# Fitting a Nanobody to Human FCGBP

A surface that mixes acidic, basic and aromatic groups with exposed backbone poses a chemical problem: a binder must cover the nonpolar patches while replacing the hydrogen bonds that polar groups made with water. This site on human IgGFc-binding protein (FCGBP) presented that problem to a nanobody. All structures and outcomes here were computed, with no measured affinities behind them.

Target sequence: AECQAWGDPHYVTLDGHRFNFQGTCEYLLSAPCHGPPLGAENFTVTVANEHRGSQAVSYTRSVTLQIYNHSLTLSARWPRKLQVDGVFVTLPFQLDSLLHAHLSGADVVVTTTSGLSLAFDGDSFVRLRVPAAYAGSLCGLCGNYNQDPADDLKAVGGKPAGWQVGGAQGCGECVSKPCPSPCT

Starting nanobody: EVQLLESGGGEVQPGGSLRLSCAASGFTFDWYAINWYRQAPGKQREWVSTITSEGDTYYAESVKGRFTISRDNAKNTLYLQMSSLRAEDTAVYYCARDFYTGDKWDYWGQGTLVTVKP

Predicted complex (target, then binder):
Amino acid sequence: AECQAWGDPHYVTLDGHRFNFQGTCEYLLSAPCHGPPLGAENFTVTVANEHRGSQAVSYTRSVTLQIYNHSLTLSARWPRKLQVDGVFVTLPFQLDSLLHAHLSGADVVVTTTSGLSLAFDGDSFVRLRVPAAYAGSLCGLCGNYNQDPADDLKAVGGKPAGWQVGGAQGCGECVSKPCPSPCT
Amino acid sequence: EVQLLESGGGEVQPGGSLRLSCAASGFTFDWYAINWYRQAPGKQREWVSTITSEGDTYYAESVKGRFTISRDNAKNTLYLQMSSLRAEDTAVYYCARDFYTGDKWDYWGQGTLVTVKP
Repeated sequence: AECQAWGDPHYVTLDGHRFNFQGTCEYLLSAPCHGPPLGAENFTVTVANEHRGSQAVSYTRSVTLQIYNHSLTLSARWPRKLQVDGVFVTLPFQLDSLLHAHLSGADVVVTTTSGLSLAFDGDSFVRLRVPAAYAGSLCGLCGNYNQDPADDLKAVGGKPAGWQVGGAQGCGECVSKPCPSPCT
Repeated sequence: EVQLLESGGGEVQPGGSLRLSCAASGFTFDWYAINWYRQAPGKQREWVSTITSEGDTYYAESVKGRFTISRDNAKNTLYLQMSSLRAEDTAVYYCARDFYTGDKWDYWGQGTLVTVKP
């Protein structure tokens, strides 16, 4: 299944739930929150979102995959480039037999031996494919991967901001800058 | 390549109306918020209006009730209907997709001049 975030931003979960969310912090996109299924590799995918002029909406600034004890980051600040553990690498990139990264048009595409695929177009469009082996084990903005779109935000009470993993606390849509108005 | 092209500017009397257009290309128009800005002679550019991909609209206080932003996603076109124009509205008007933080202005048009004659 595939989870997507695009534009200002729209989300579709691994289970097909659609929602919009204008947060500007760091959020968990997907991870096996109680550990991966037996024989599956652990991973974490996070996004960092930002305003880009207008205070009415946000956009995905960057996405980070943590897997195999490495951190791979794709960012709108440097389209068509990849950082591995904070260092730019040459594309196409191969990490042993574990993962491969390459350019496909505007996208940087990371594919792992575990079957994960992450793509970012250097602007706003994130695509995350997760193998069926992870079904039922995931949490984050991409949902729990149980084929029921109705419960994908239940763990955070229907509030996508509950998946915040970085940035300022308190007002759900607040960011590295102060909120534009008092939070309530 | 992102391109934005404004049109529809001209001279108008106080209290008159104009409709500005912005033709967009090089990106998926219906994914993004689009903005109008303006710059009067000798002044900094100021934000005028925003329309989101969902169609929610926002306006600067100085233009509320007088200007209406809209979009036609089928035609990749942004509009600004201006009415009750005042001399203070004289400026070059720009359409812009939201820009990156840190002063990157890659997604601006060339502008269209609106002159409100006294």

Residues are numbered sequentially along each chain, not by an antibody scheme. Each round was compared with the parent, the best design up to that point.

All three binding loops touched the target at the start. In CDR1, Trp31 lay against target Trp6 and Phe125, Tyr32 hydrogen-bonded to target Asp123 and Ser124, and the backbone bonded to target Asp8 and Tyr59. In CDR2, Ser53 bonded to target Asp8 and His10, and Glu54 to target His10 and Asn20. In CDR3, Arg97 formed a salt bridge with target Asp123, while Phe99 paired its backbone with that of target Arg52.

## CDR3 and the target's arginines

In round 1, G102Y slightly underperformed the starting design in silico. Binder Gly102 had made no stable contact, whereas the tyrosine hydrogen-bonded to target Glu50 and Arg77 and rested against Ala76 and Arg77. However, the pose shifted, and binder Asp98 lost its hydrogen bond to target Tyr59. Accommodating the ring may have cost more than its contacts returned, and the parent was kept.

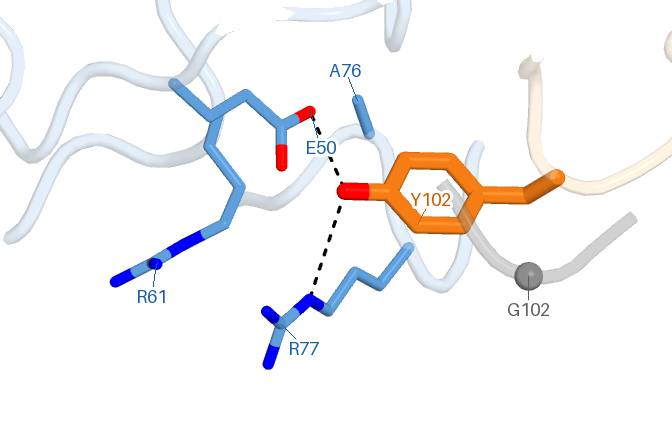
G102Y near target Glu50, Arg61, Ala76 and Arg77, with the old binder laid onto the new pose, the old side chain gray, the new one orange and target residues blue. Throughout, dashed lines are the polar contacts of just the one model drawn; the discussion ignores those that don't recur across predictions.

Round 2 introduced F99I/Y100R, which was expected to help slightly and became the parent. Binder Ile99 kept the backbone bond to target Arg52 and added packing against Gly53, whose lack of a side chain allows a close approach. Binder Tyr100 had leaned on target Arg52 and Ala76, but the arginine only grazed Arg52 and Arg77. The new packing at position 99 was a plausible source of the gain, although neither substitution was tested alone.

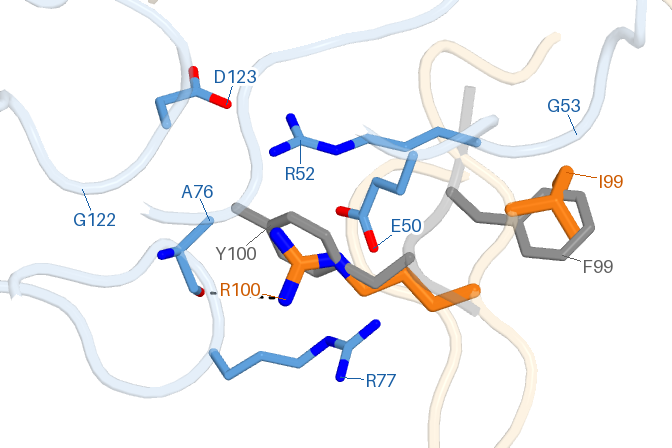
F99I/Y100R with target residues including Arg52, Gly53, Ala76 and Arg77.

G102Y/D103W/W105T, in round 3, underperformed by a wide margin in silico and was discarded. None of the replaced residues had held a steady target contact, yet the variant could not be placed with confidence. Adding two rings and removing another may have changed the shape of CDR3, but there were no reliable contacts to support an explanation.

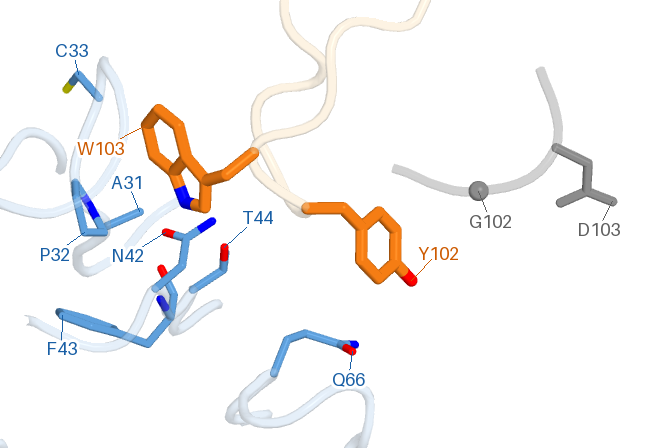
G102Y and D103W, with the old binder laid onto the new pose, near target residues including Pro32, Cys33, Phe43 and Gln66.

Round 4 tested T101E/G102Y and left the prediction essentially unchanged. Binder position 101 stayed clear of the target as either residue. Tyr102 bonded to target Glu50 and packed against Glu50, Ala76 and Arg77, but binder Tyr32 lost its packing against target Asp123 and Ser124. Gains and losses seemed to cancel, and neither substitution was retained.

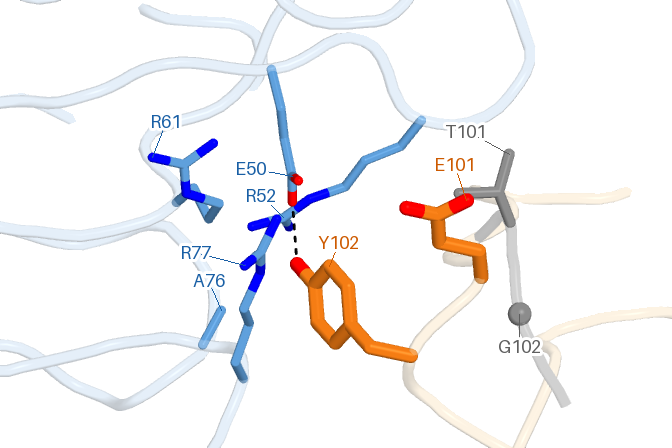
T101E/G102Y near target Glu50, Arg52, Ala76 and Arg77, with the old binder superimposed on the new pose.

## CDR1 together with CDR3

The round 5 substitutions, W31F/Y32W/I99Q, were expected to hurt severely. No trustworthy pose emerged, so only the parent's contacts offered clues. Phenylalanine would present a smaller ring to target Trp6 and Phe125. Tryptophan at binder position 32 would lack the hydroxyl suited to target Asp123 and Ser124, and glutamine would bring a polar group where isoleucine had met target Gly53. Any of these could have contributed, and the parent stood.

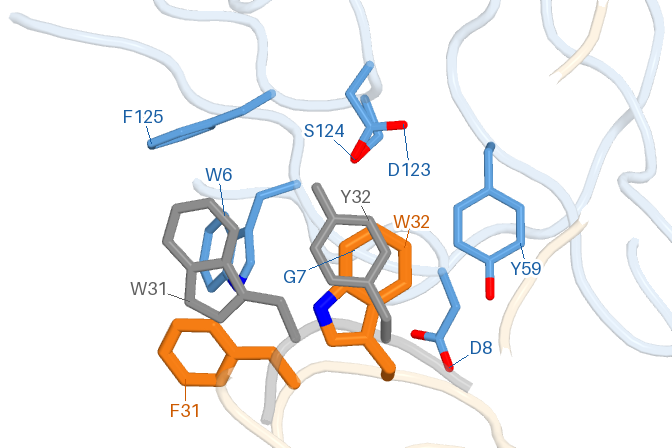
W31F and Y32W among target Trp6, Asp8, Tyr59, Asp123, Ser124 and Phe125.

With T28R/G102Y/D103E, round 6 slightly outperformed the parent in silico, and all three substitutions were carried forward. Binder Tyr102 bonded to target Glu50 and lay against Glu50 and Arg77, while binder Arg100 gained a salt bridge to target Asp123. Positions 28 and 103 had no persistent target contact before or after. Because the tyrosine had reached target Glu50 in earlier rounds without a net benefit, the gain probably depended on the combination.

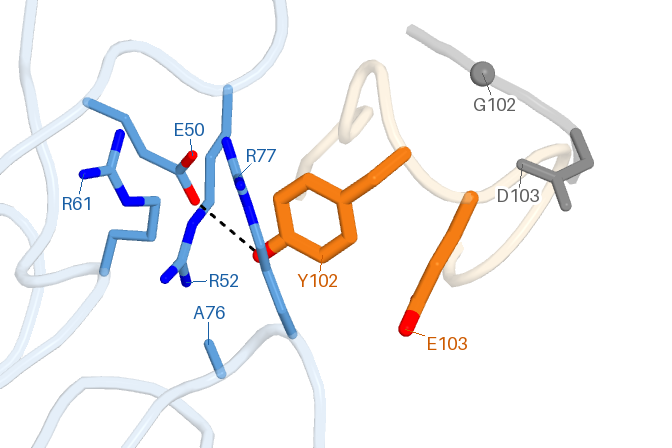
G102Y and D103E beside target Glu50, Arg52, Arg61, Ala76 and Arg77.

## The flank of CDR3

K104D made no appreciable predicted difference in round 7 and was not kept. Neither lysine nor aspartate engaged the target, which may explain why a charge reversal was tolerated. Elsewhere, binder Ala33 and Thr50 gained packing against target Asp8 and Ala56, respectively, while binder Ile99 lost a backbone bond to target Gly53.

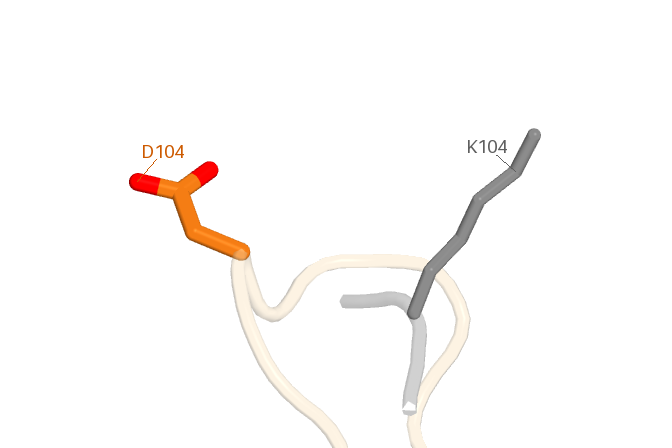
K104D, with the old binder laid onto the new pose and no target residue near enough to draw.

Round 8 combined N35L/I99L/E103Y/K104D/D106K and roughly matched the parent in silico. Binder Asn35 had only brushed target Ser54, whereas leucine packed against both Gly53 and Ser54. Binder Leu99 kept the backbone bond to target Arg52 but exchanged the one to Gly53 for packing. Tyr103 just reached target Pro79, and binder positions 104 and 106 remained unengaged. The added nonpolar contact brought no net advantage, so the set was dropped.

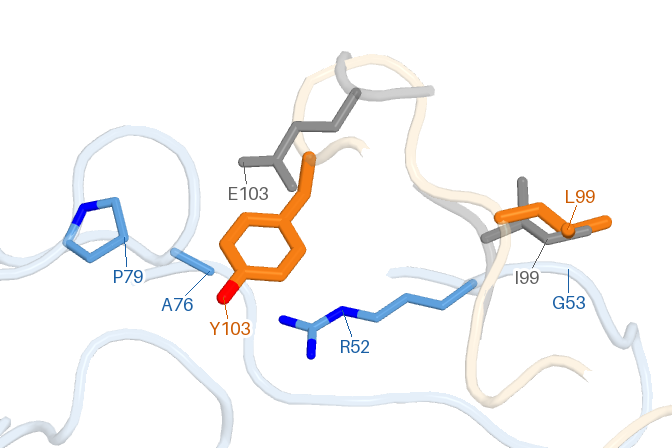
I99L and E103Y with target Arg52, Gly53, Ala76 and Pro79.

## The CDR2 turn and the CDR3 base

In round 9, E54Y/I99L/K104G outperformed the parent in silico and replaced it. Binder Glu54 had touched and hydrogen-bonded to target His10. The tyrosine instead lay against target Asn20 and bonded to Gln22, a reasonable match because flat amide groups can both rest against a ring and bond to a hydroxyl. Binder Leu99 behaved as in round 8, and position 104 still had no lasting contact.

Packing also appeared between binder Tyr32, Ala33 and Thr50 and target Gly7, Asp8 and Ala56, respectively. The contacts pointed toward Tyr54, but this round alone could not assign the credit.

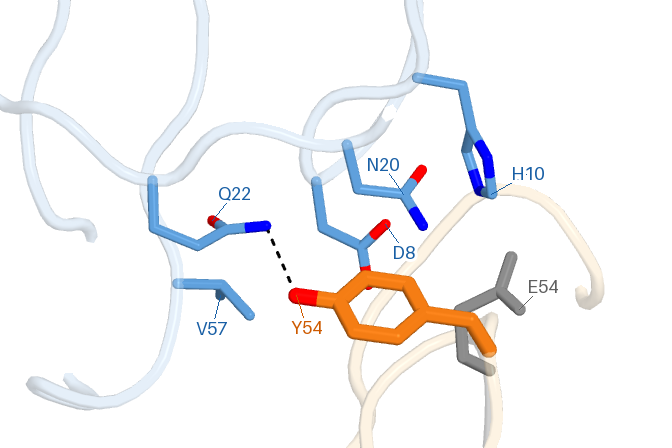
E54Y beside target Asp8, His10, Asn20, Gln22 and Val57.

W105I, the sole substitution of round 10, was expected to hurt and was rejected. In this parent, binder Trp105 rested against target Pro79, and isoleucine preserved that contact. Binder Thr50 and Tyr102, however, lost their packing against target Ala56 and Ala76, respectively. The smaller, branched side chain may have supported CDR3 less well than a broad aromatic ring.

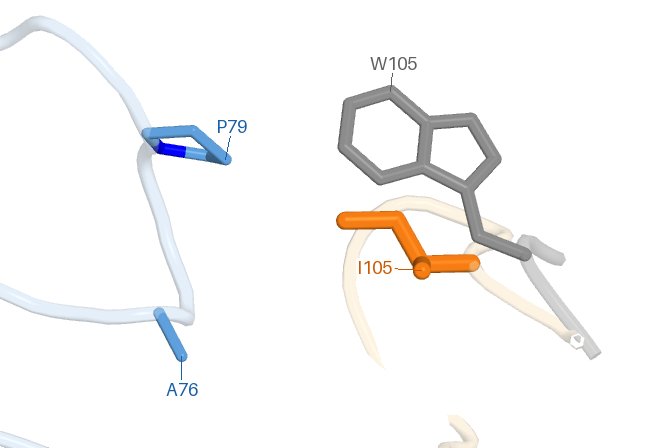
W105I near target Ala76 and Pro79.

Round 11 tried W105Y/D106K, and the computed outcome was neutral, leaving the parent in place. Binder Tyr105 no longer held target Pro79, and position 106 stayed out of contact. Binder Arg100 lost its salt bridge to target Asp123 but also escaped the like charge of target Arg52, while Tyr102 gained a bond to target Arg77. Read alongside round 10, this suggested that aromatic character at position 105 mattered more than touching the proline, although D106K could have compensated.

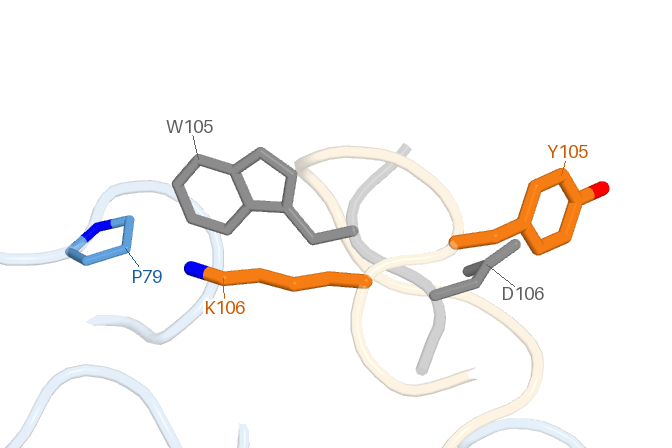
W105Y/D106K with target Pro79.

## CDR2 and the polar patch around target His10

Y54E/D56K/T101E performed about as well as the parent in silico in round 12 and was not adopted. Binder Glu54 gave up the tyrosine's bond to target Gln22, instead touching target His10 and bonding to Asn20. Binder positions 56 and 101 made no stable contact before or after, and Tyr32 lost its packing against target Gly7.

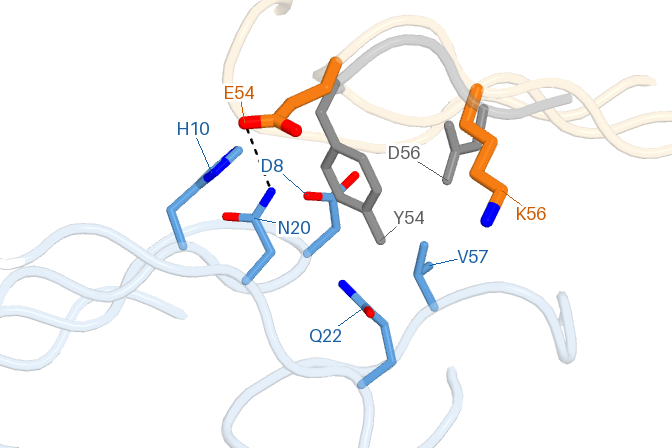
Y54E and D56K near target Asp8, His10, Asn20, Gln22 and Val57.

In round 13, Y54E/T101E/G104D underperformed in silico, so the parent remained. Binder Glu54 packed against and bonded to target His10 in place of the tyrosine's contacts with Asn20 and Gln22, while the other two new acids found no steady partner. The packing against target Gly7, Asp8 and Ala56 gained in round 9 disappeared, suggesting a looser fit beyond the substituted positions.

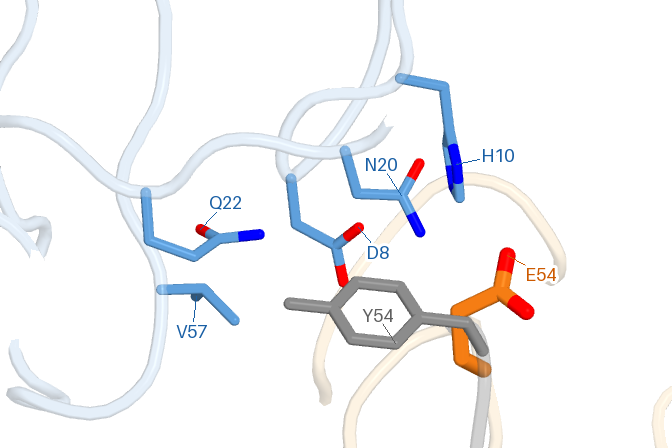
Y54E from the round 13 variant, with target Asp8, His10, Asn20, Gln22 and Val57.

Round 14 made Y54E alone, a substitution that was expected to hurt and was not kept. Glutamate bonded to target His10 and Asn20, yet the Gln22 bond and the same packing against target Gly7, Asp8 and Ala56 were lost. New contacts from binder Trp47 to target Pro178 and from binder Tyr58 to target Lys177 did not make up the difference.

This comparison isolated a predicted preference for tyrosine in this parent. A neutral ring may have suited the neighborhood of target Asp8 better than another acid. If so, D56K might have offset the extra negative charge in round 12, though no direct contact showed this.

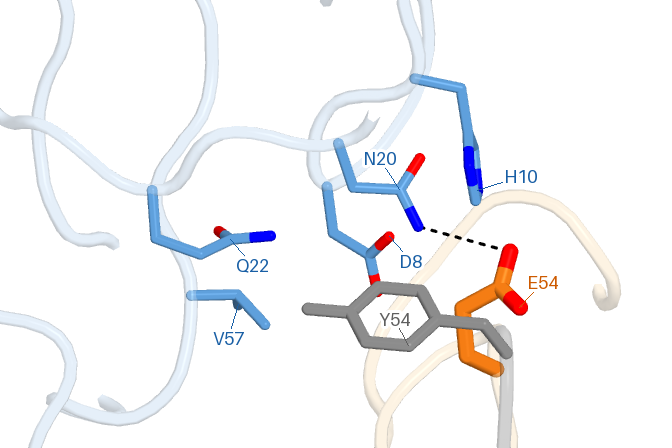
Y54E alone, with target Asp8, His10, Asn20, Gln22 and Val57.

## The interface as a whole

The best design came from round 9. It carried T28R/E54Y/F99L/Y100R/G102Y/D103E/K104G and far outperformed the starting nanobody in silico, with a moderately confident predicted interface.

Final nanobody: EVQLLESGGGEVQPGGSLRLSCAASGFRFDWYAINWYRQAPGKQREWVSTITSYGDTYYAESVKGRFTISRDNAKNTLYLQMSSLRAEDTAVYYCARDLRTYEGWDYWGQGTLVTVKP

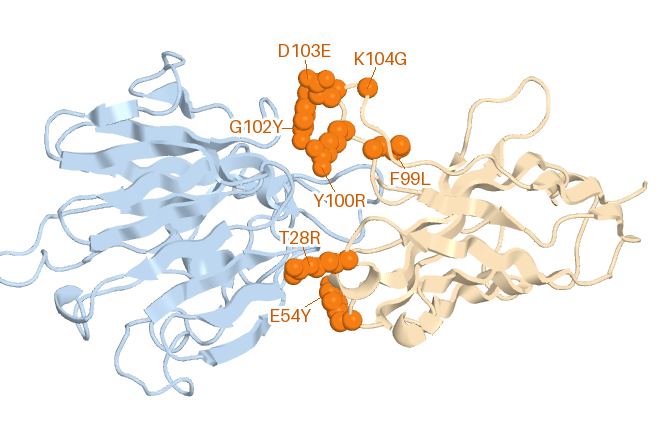
The final complex, with the target pale blue, the binder pale orange and side chains that differ from the start as orange spheres.

The predictions favored keeping the CDR1 core, with Trp31 against the target's aromatic patch and Tyr32 bonded to target Asp123 and Ser124. In CDR2, they favored tyrosine over glutamate at position 54, facing target Asn20 and Gln22, beside the small, polar Ser53 that bonded to target Asp8 and His10.

In CDR3, the favored design placed an aliphatic residue at position 99 against target Gly53, with its backbone bonded to target Arg52. Binder Arg97 and Arg100 paired with target Asp123, and binder Asp98 with target Arg52. An aromatic residue appeared preferable at position 105, while Tyr102, facing target Glu50, was part of a gain only in combination.

The predictions argued against replacing both CDR1 aromatics along with a polar substitution at position 99, and against crowding positions 102 and 103 with rings while shrinking position 105. They gave little reason to add acids at binder positions 101 or 104, which never formed a steady contact with the target.